# Substitutions in a minibinder against Aspergillus RBP protein

The target is RBP protein from Aspergillus.

Target sequence: MDQPLPSQERDYSFGKGYCWIMTATERAHIAQMLMVDISELSIRGNIMLQDRGVCSCCGKHTGLDDMVHNAMFAGVHTQEFMLNILKTGPTGPSPAHSIICSRCGTKHEGDYMWIPPAEVWDLDDK

Starting binder sequence: MSEEIKKIIKKFIQRVSMSIMNYAKEKKQQGEELSEEEKEALTEVIKLLIEIYRKYLKDDKNLRDQLEFLLEHARKKWMSDEEVEELRELLNQ

In silico complex, binder last:
């Protein structure tokens, strides 16, 4: 099981942002939920308003797969929106929200929100 | 069977699976329930997807895992535990 890399923290005009680089396990899980091949996930991470946490119940590191899972079951985001973010990056903000752990179903309070400034997309691996 | 045709069939299964999940999600977001006719139709489509997978793509573990996820999504949205287990057994034969 992959451990996530430490999030890169940066100061932006909106405040602090945290770059979440997806693990291989997260990418596979997202591809499964979105019914695509893993090669169709062109972006490797995203900037989030909140840093990763660890699920207090099962120990899962909070990941972009939890964001996608919540969109599939809680109805916060569309699948097309998730694919666009994961492929090209966000074009605008989404509402911050709590998340439900995709492994065990435990709710975690927080401000999980995609951060949209296009200038940060050069965080892709070069 | 050519790898090109298998790729087309795989994409068909993936896209129809996505459409099923989107339809069920959209109904719930609009405050509507799936009708019994809709539940029955969606369940039959899922069964057909599984049969196509078994016939042409049985070796594809990633697609099998995707169909497992589709069944769990259906369980949470409309499908009974009994129907899910019947279809899961079919999927894994």
């Amino acid at each position: 099981m992959d451990q996530p890399l430490p999030s890169q923290e940066r100061d932006y005009s909106f405040g602090k942002g945290y770059c979440w680089i997806m693990t291989a396990t997260e990418r596979a899980h997202i591809a499964q939920m979105l019914m695509v091949d893993i090669s169709e996930l062109s972006i490797r991470g995203n900037i989030m308003l909140q840093d990763r946490g660890v699920c207090s119940c099962c120990g899962k590191h909070t990941g972009l797969d939890d964001m996608v899972h919540n969109a599939m079951f809680a109805g916060v985001h569309t699948q097309e929106f998730m694919l666009n973010i994961l492929k090209t990056g966000p074009t605008g903000p989404s509402p911050a929200h709590s998340i439900i752990c995709s492994r065990c179903g435990t709710k975690h309070e927080g401000d999980y929100m995609w951060i949209p400034p296009a200038e940060v997309w050069d965080l892709d691996d070069k | 069977m050519s790898e090109e045709i298998k790729k087309i069939i795989k994409k068909f299964i993936q896209r129809v699976s996505m459409s099923i999940m989107n339809y069920a999600k959209e109904k719930k977001q609009q405050g509507e329930e799936l009708s019994e006719e809709e539940k029955e139709a969606l369940t039959e489509v899922i069964k057909l997807l599984i049969e196509i997978y078994r016939k042409y793509l049985k070796d594809d573990k990633n697609l099998r895992d995707q169909l497992e996820f589709l069944l769990e999504h259906a369980r949470k949205k409309w499908m009974s535990d009994e129907e899910v287990e019947e279809l899961r057994e079919l999927l894994n034969q």

All structures and changes in binding described here are computed predictions, not measurements.

## 1. F69S

The first candidate replaces Phe69, on binder helix 3, whose ring rests against target Gln32, Met33 and Phe73. Our model estimates that F69S greatly diminishes binding relative to the starting design, which remains the reference (the best design so far). No reliable complex emerges. Serine is small and polar, so this design probably depends on the nonpolar surface that the ring supplies.

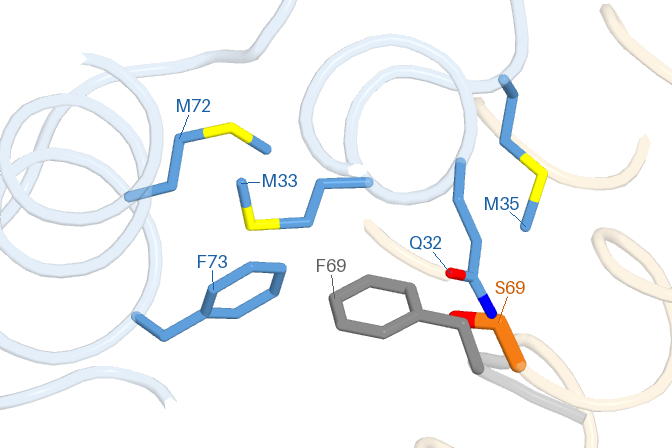
F69S near target Gln32, Met33 and Phe73, with the old side chain in gray, the new one in orange and target residues in blue. These views use one predicted model apiece and draw its polar contacts as dashes; the description keeps to bonds found in a majority of the models.

## 2. M18V

Met18, on binder helix 1, lies against target Leu34, Met35 and Gln79. Should the binder carry M18V, its affinity is expected to hold roughly steady, and the reference is unchanged. Valine no longer reaches Leu34 but still meets Met35 and Gln79, suggesting that a shorter hydrophobic side chain suffices here.

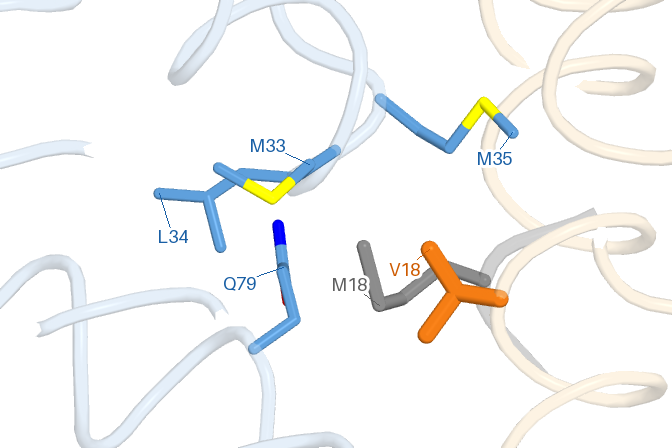
M18V near target Leu34, Met35 and Gln79.

## 3. D65H+Q66L+K76S

These substitutions all fall on binder helix 3. Asp65 hydrogen-bonds through its backbone to target Gln32, and Lys76 only grazes target His69. Gln66 hydrogen-bonds to the backbone of target Ala31 and Val36 while lying against Gln32 and Met35.

In this variant, predicted recognition of the target is poorer, and it is dropped. Its placement on the target is uncertain. Leucine cannot make the side-chain hydrogen bonds of Gln66, a plausible cost, although the effects of the substitutions cannot be separated.

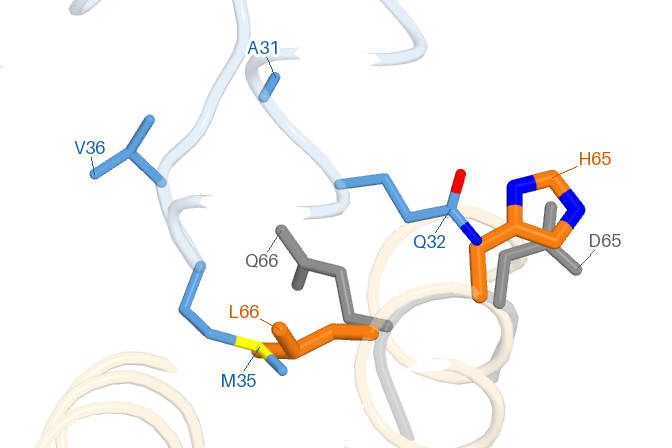
Q66L and D65H overlaid on the reference pose, near target Ala31, Gln32, Met35 and Val36.

## 4. Q66Y

This candidate changes only binder Gln66, the hydrogen-bond partner of target Ala31 and Val36. Engineered into the reference, Q66Y is predicted to loosen binding sharply and is not kept. The model finds no dependable binding mode. A glutamine amide can both donate and accept hydrogen bonds, and the larger, stiffer tyrosine probably cannot present its hydroxyl to the same backbone groups.

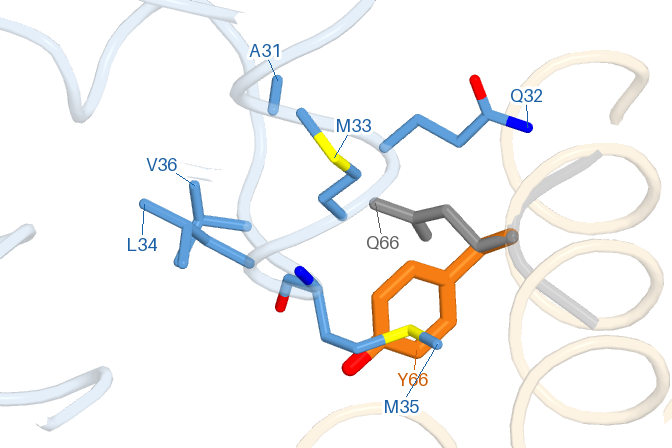
Q66Y overlaid on the reference pose, near target Ala31, Gln32, Met35 and Val36.

## 5. K11Y+Q14H+F69L

On binder helix 1, Lys11 forms a salt bridge with target Glu40, while Gln14 contacts target Met35 and hydrogen-bonds to Asp37. Binder Phe69 covers target Gln32, Met33 and Phe73. The K11Y+Q14H+F69L variant loses much of its predicted affinity and is set aside. With no trustworthy pose, the loss cannot be apportioned among the removed charge, the altered hydrogen-bonding group and the missing ring.

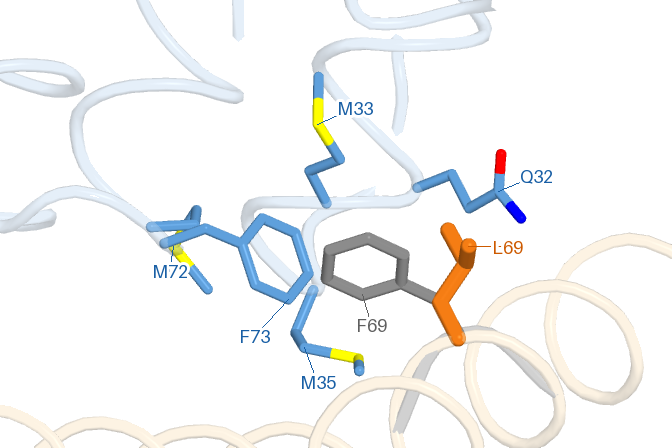
F69L overlaid on the reference pose, near target Gln32, Met33 and Phe73.

## 6. K11L

Here binder Lys11, which pairs with target Glu40, is replaced alone. Our model estimates that K11L strongly diminishes binding, so lysine stays. The complex is not predicted with confidence. Leucine offers nothing to a carboxylate, and the starting design may need this charge pairing to settle against an acidic part of the target.

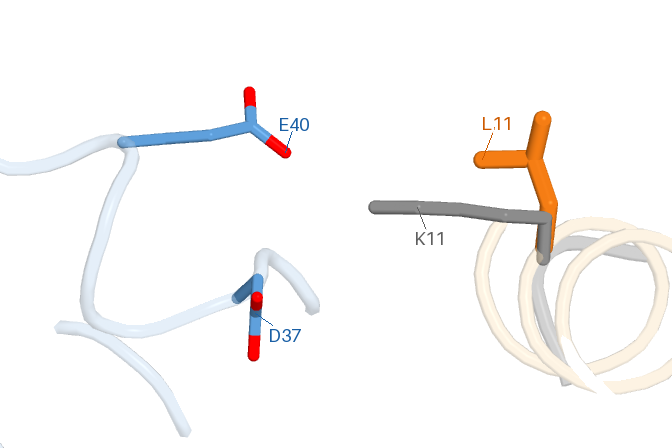
K11L near target Asp37 and Glu40.

## 7. M18K

This candidate returns to binder Met18 and its contacts with target Leu34, Met35 and Gln79. Should the binder carry M18K, its affinity is expected to fall, and methionine is retained. No clear docking arrangement results. Lysine is long and flexible like methionine but ends in a charge, which probably suits these partly hydrophobic surroundings less well than the neutral valine does.

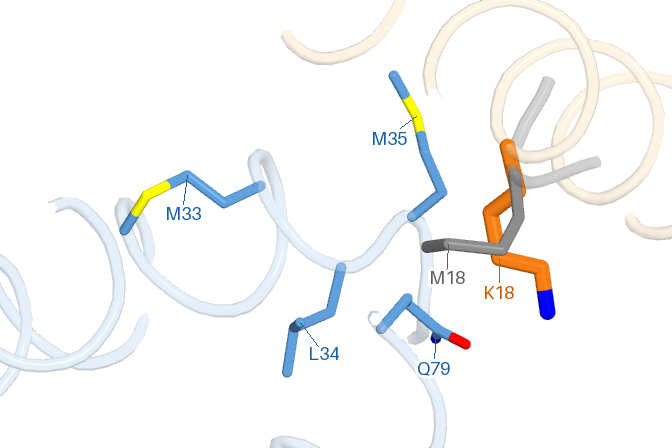
M18K near target Leu34, Met35 and Gln79.

## 8. K11L+K25Y+H73W

In the reference, binder Lys11 pairs with target Glu40, and Lys25 on helix 1 hydrogen-bonds to the backbone of target His77. Binder His73, on helix 3, rests on target Phe73. In the combined variant, predicted recognition is poorer, and none of the substitutions is adopted. The pose is again unreliable. K11L is unfavorable on its own and could account for the decline, so little can be concluded about either new ring.

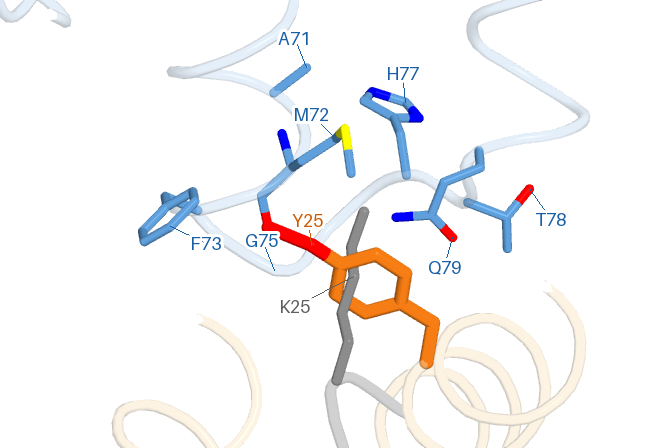
K25Y near target Met72, Gly75, His77 and Thr78.

## 9. S17G+M21Q+K25N

These positions line one face of binder helix 1. Ser17 and Met21 both contact target Met35, and Lys25 bonds to the backbone of target His77. Engineered into the reference, S17G+M21Q+K25N tightens predicted binding, and this candidate becomes the new reference.

Gly17 only brushes Met35, but Gln21 now hydrogen-bonds to the backbone of target Met33. Asn25 bonds to the backbone of target Met72 and His77 and lies against Val76. Unchanged residues also gain: binder Asn22 contacts target Thr78 and bonds to the Gln79 backbone, and binder Lys77 bonds to the Met72 backbone. Neutral amides appear well matched to the target's exposed main chain, though no single substitution can be credited.

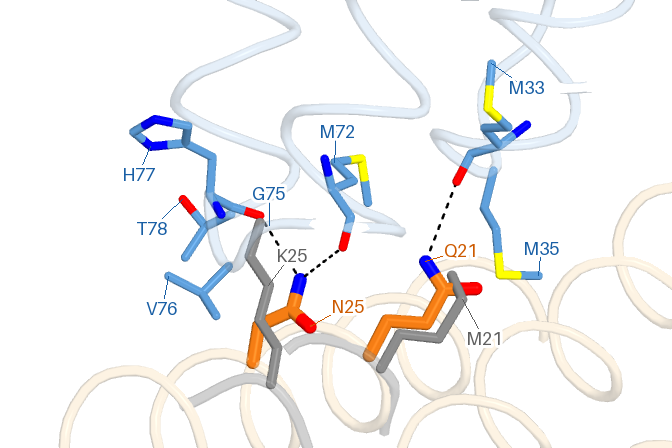
K25N and M21Q near target Met33, Met72, Val76 and His77.

## 10. F69S

The substitution from the first candidate is now made in the new reference, where binder Phe69 still lies against target Gln32, Met33 and Phe73. The F69S variant gains predicted affinity and takes over as the reference.

Ser69 retains only the Gln32 contact, while helix 1 engages a target loop more fully. Binder Asn25 rests on target His77, binder Lys28 meets target Val76, and binder Gln29 bonds to the Val76 backbone. One interpretation is that, with helix 1 better anchored, the ring is dispensable and its removal lets the binder settle closer to this loop. The same substitution thus has opposite predicted effects in different backgrounds.

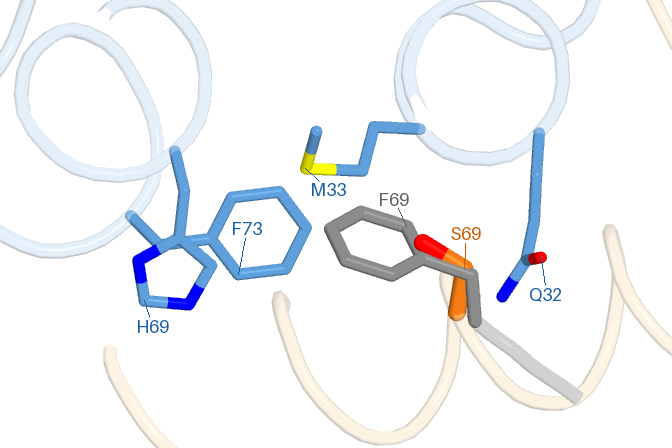
F69S near target Gln32, Met33, His69 and Phe73.

## 11. Q66H

Binder Gln66 continues to bond to the backbone of target Ala31 and Val36 and to contact Gln32 and Met35. Our model estimates that Q66H severely diminishes binding, and the reference stands. No credible pose is obtained. Histidine can form hydrogen bonds, but its ring fixes them in a different geometry. Together with the tyrosine result, this suggests that the site needs the particular reach and shape of glutamine.

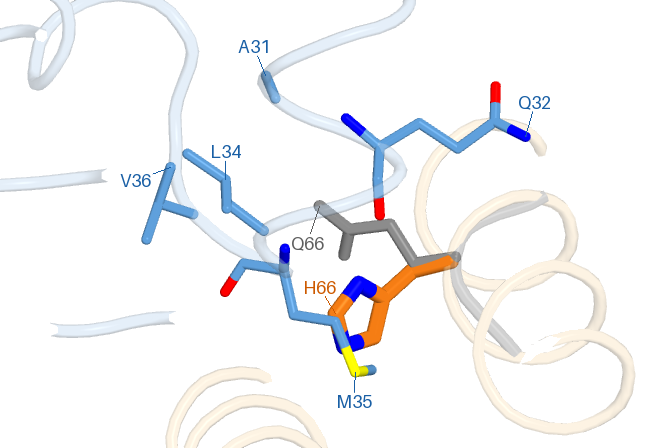
Q66H overlaid on the reference pose, near target Ala31, Gln32, Met35 and Val36.

## 12. H73F

Binder His73 sits against target Phe73, a helical residue that happens to share its number. Should the binder carry H73F, its affinity is expected to rise, and the substitution is carried into the reference. The new phenylalanine keeps the same partner, while binder Ser69 largely withdraws from target Gln32. A nonpolar ring of similar size probably complements the target's phenyl ring better than imidazole does and costs less to remove from water.

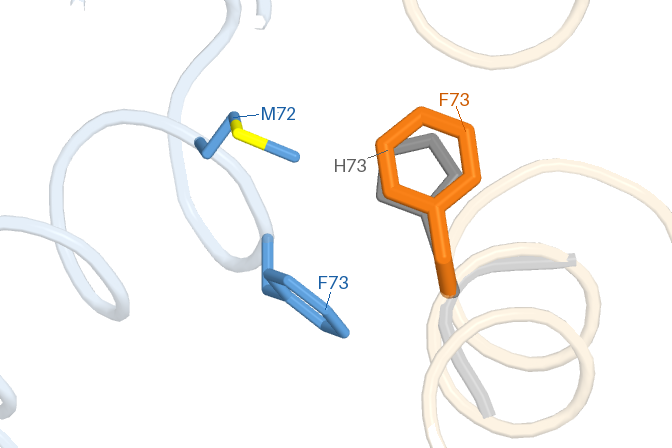
H73F near target Met72 and Phe73.

## 13. Q14R+R15K+K77H

Binder Gln14 contacts target Met35 and bonds to Asp37, whereas Arg15 has no consistent partner on the target. Binder Lys77, on helix 3, bonds to the backbone of target Met72, Phe73 and Gly75 and also lies along Phe73. In this variant, predicted recognition is far poorer, and it is not pursued.

Arg14 keeps Met35 but loses the Asp37 bond, and Lys15 remains unengaged. His77 still touches target Phe73 but makes none of the backbone bonds. New contacts from binder Lys28 to the target Ala74 backbone and from binder Ser69 to target Gln32 evidently do not compensate. Lysine's ammonium group is well suited to the carbonyls at a helix end, so its loss is a likely contributor, but it is not tested alone.

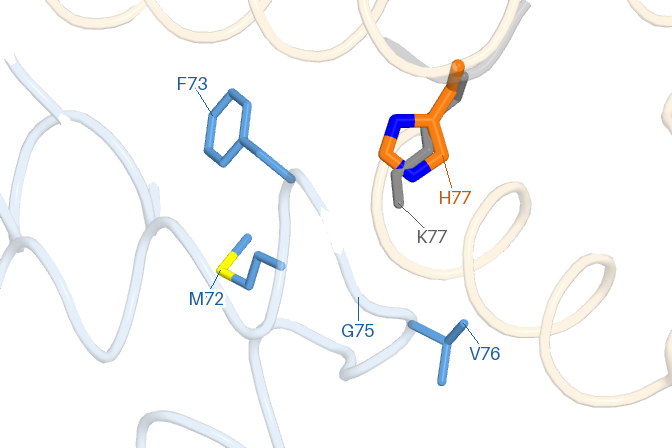
K77H near target Met72, Phe73 and Gly75.

## 14. M18H

In the current reference, the only steady target partner of binder Met18 is Gln79. Engineered into this reference, M18H is predicted to loosen binding markedly and is discarded. The model cannot place the variant with any certainty. The short contact list apparently understates the position's role, and a rigid polar ring may fit poorly so close to target Leu34 and Met35.

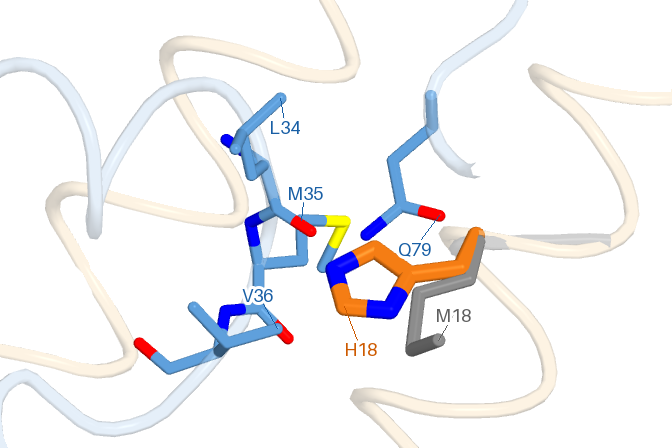
M18H overlaid on the reference pose, near target Leu34, Met35 and Gln79.

## 15. E72K

Glu72, on binder helix 3, makes only glancing contact with target Phe73. The E72K variant suffers a large loss of predicted affinity, so glutamate is kept. Lys72 is equally marginal at the interface, and the contacts do not explain the result. The charge reversal might disturb interactions within the binder helix, but this is conjecture.

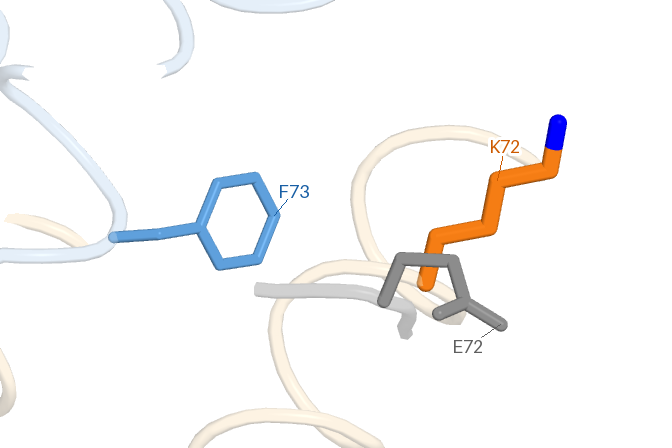
E72K beside target Phe73.

## 16. F73W

Binder Phe73 rests against target Phe73. Our model estimates that F73W greatly diminishes binding, and the reference keeps phenylalanine. Tryptophan touches the same target residue, so no lost contact accounts for the drop. Considered alongside histidine, the result suggests that size matters as well as nonpolarity, with the indole perhaps too large to sit well.

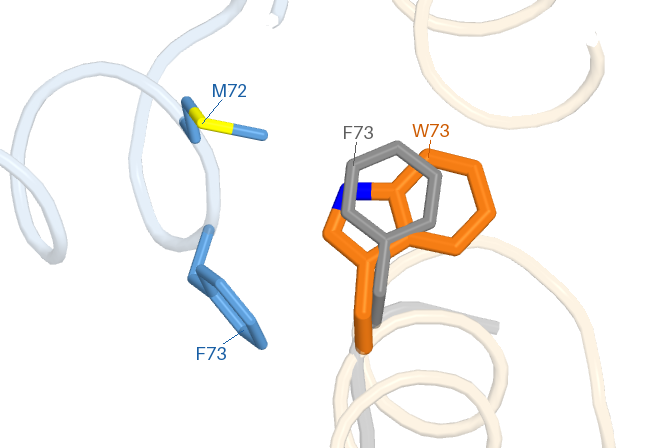
F73W near target Met72 and Phe73.

## 17. M18D

This candidate puts aspartate in place of binder Met18, which contacts target Gln79. Should the binder carry M18D, its affinity is expected to fall steeply, and the reference does not change. No convincing complex forms in the model. A short, charged side chain is costly to shield from water, and the results with valine, lysine, histidine and aspartate together point to a preference for nonpolar residues.

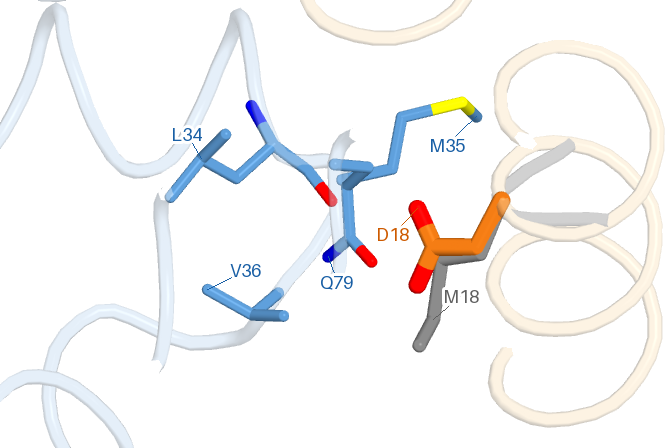
M18D overlaid on the reference pose, near target Leu34, Met35 and Gln79.

## 18. Q21R

Binder Gln21 hydrogen-bonds to the backbone of target Met33. In the Q21R variant, predicted recognition is much poorer, and glutamine stays. The binding mode becomes uncertain. Arginine can also donate hydrogen bonds, but its extra length and charge are probably hard to accommodate at a site that accepts the neutral methionine and glutamine.

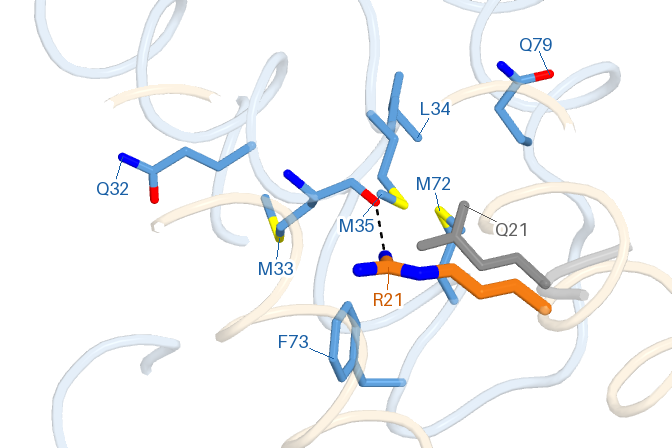
Q21R near target Met33, Met35, Met72 and Phe73.

## 19. S69Q

Binder Ser69 now only skims target Gln32, Met33 and Phe73. Engineered into the reference, S69Q loosens predicted binding and is not adopted. Gln69 does pack against Gln32 and Met33, so added contact is not necessarily beneficial. As with phenylalanine after the helix 1 changes, a larger side chain here may hinder the fit elsewhere.

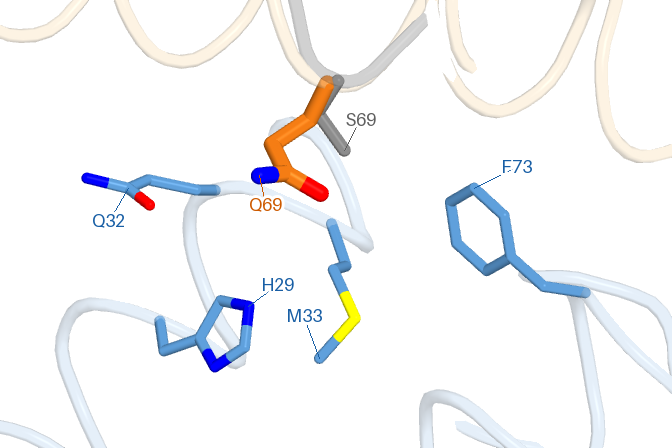
S69Q near target Gln32, Met33 and Phe73.

## Final design and what the predictions favor

The best design is candidate 12, which carries S17G+M21Q+K25N+F69S+H73F. Its predicted binding is far better than that of the starting design, and its interface is modelled with confidence.

Final binder sequence: MSEEIKKIIKKFIQRVGMSIQNYANEKKQQGEELSEEEKEALTEVIKLLIEIYRKYLKDDKNLRDQLESLLEFARKKWMSDEEVEELRELLNQ

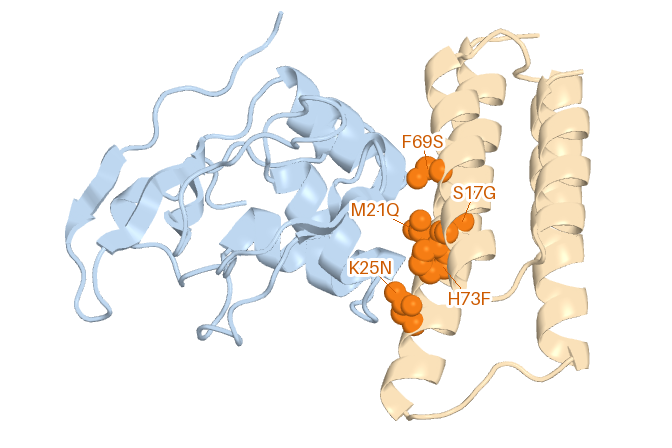
The final complex, with the target in pale blue, the binder in pale orange and side chains that differ from the start as orange spheres.

The predictions favor a binder that hydrogen-bonds to the target's exposed backbone, from Ala31 to Val36 and from Met72 to Glu80. On the binder, the amides of Gln21, Asn22, Asn25, Gln29 and Gln66 serve this purpose, along with Lys77, while Gln14 reaches target Asp37. Single substitutions support glutamine at positions 21 and 66 most directly. The case for Gln14, Asn25 and Lys77 rests on contacts and combined substitutions, and that for Asn22 and Gln29 on contacts alone.

Nonpolar contacts complete the modelled interface. Target Phe73 is best matched by phenylalanine at binder position 73, flanked by Lys76 and Lys77, and target Met35 is covered by binder Gln14, Gln66 and Leu70. Binder position 18 favors a hydrophobic side chain: methionine or, at least in the starting design, valine. Position 69 favors the small serine, but only once helix 1 carries S17G+M21Q+K25N.

The predictions argue against rings at binder position 66, charged or polar residues at 18, arginine at 21, tryptophan at 73 and lysine at 72. Leucine at 11 is also disfavored in the starting design, although the Lys11 salt bridge is not among the final contacts. Overall, this target appears to reward well-placed hydrogen bonds and closely sized side chains more than added bulk.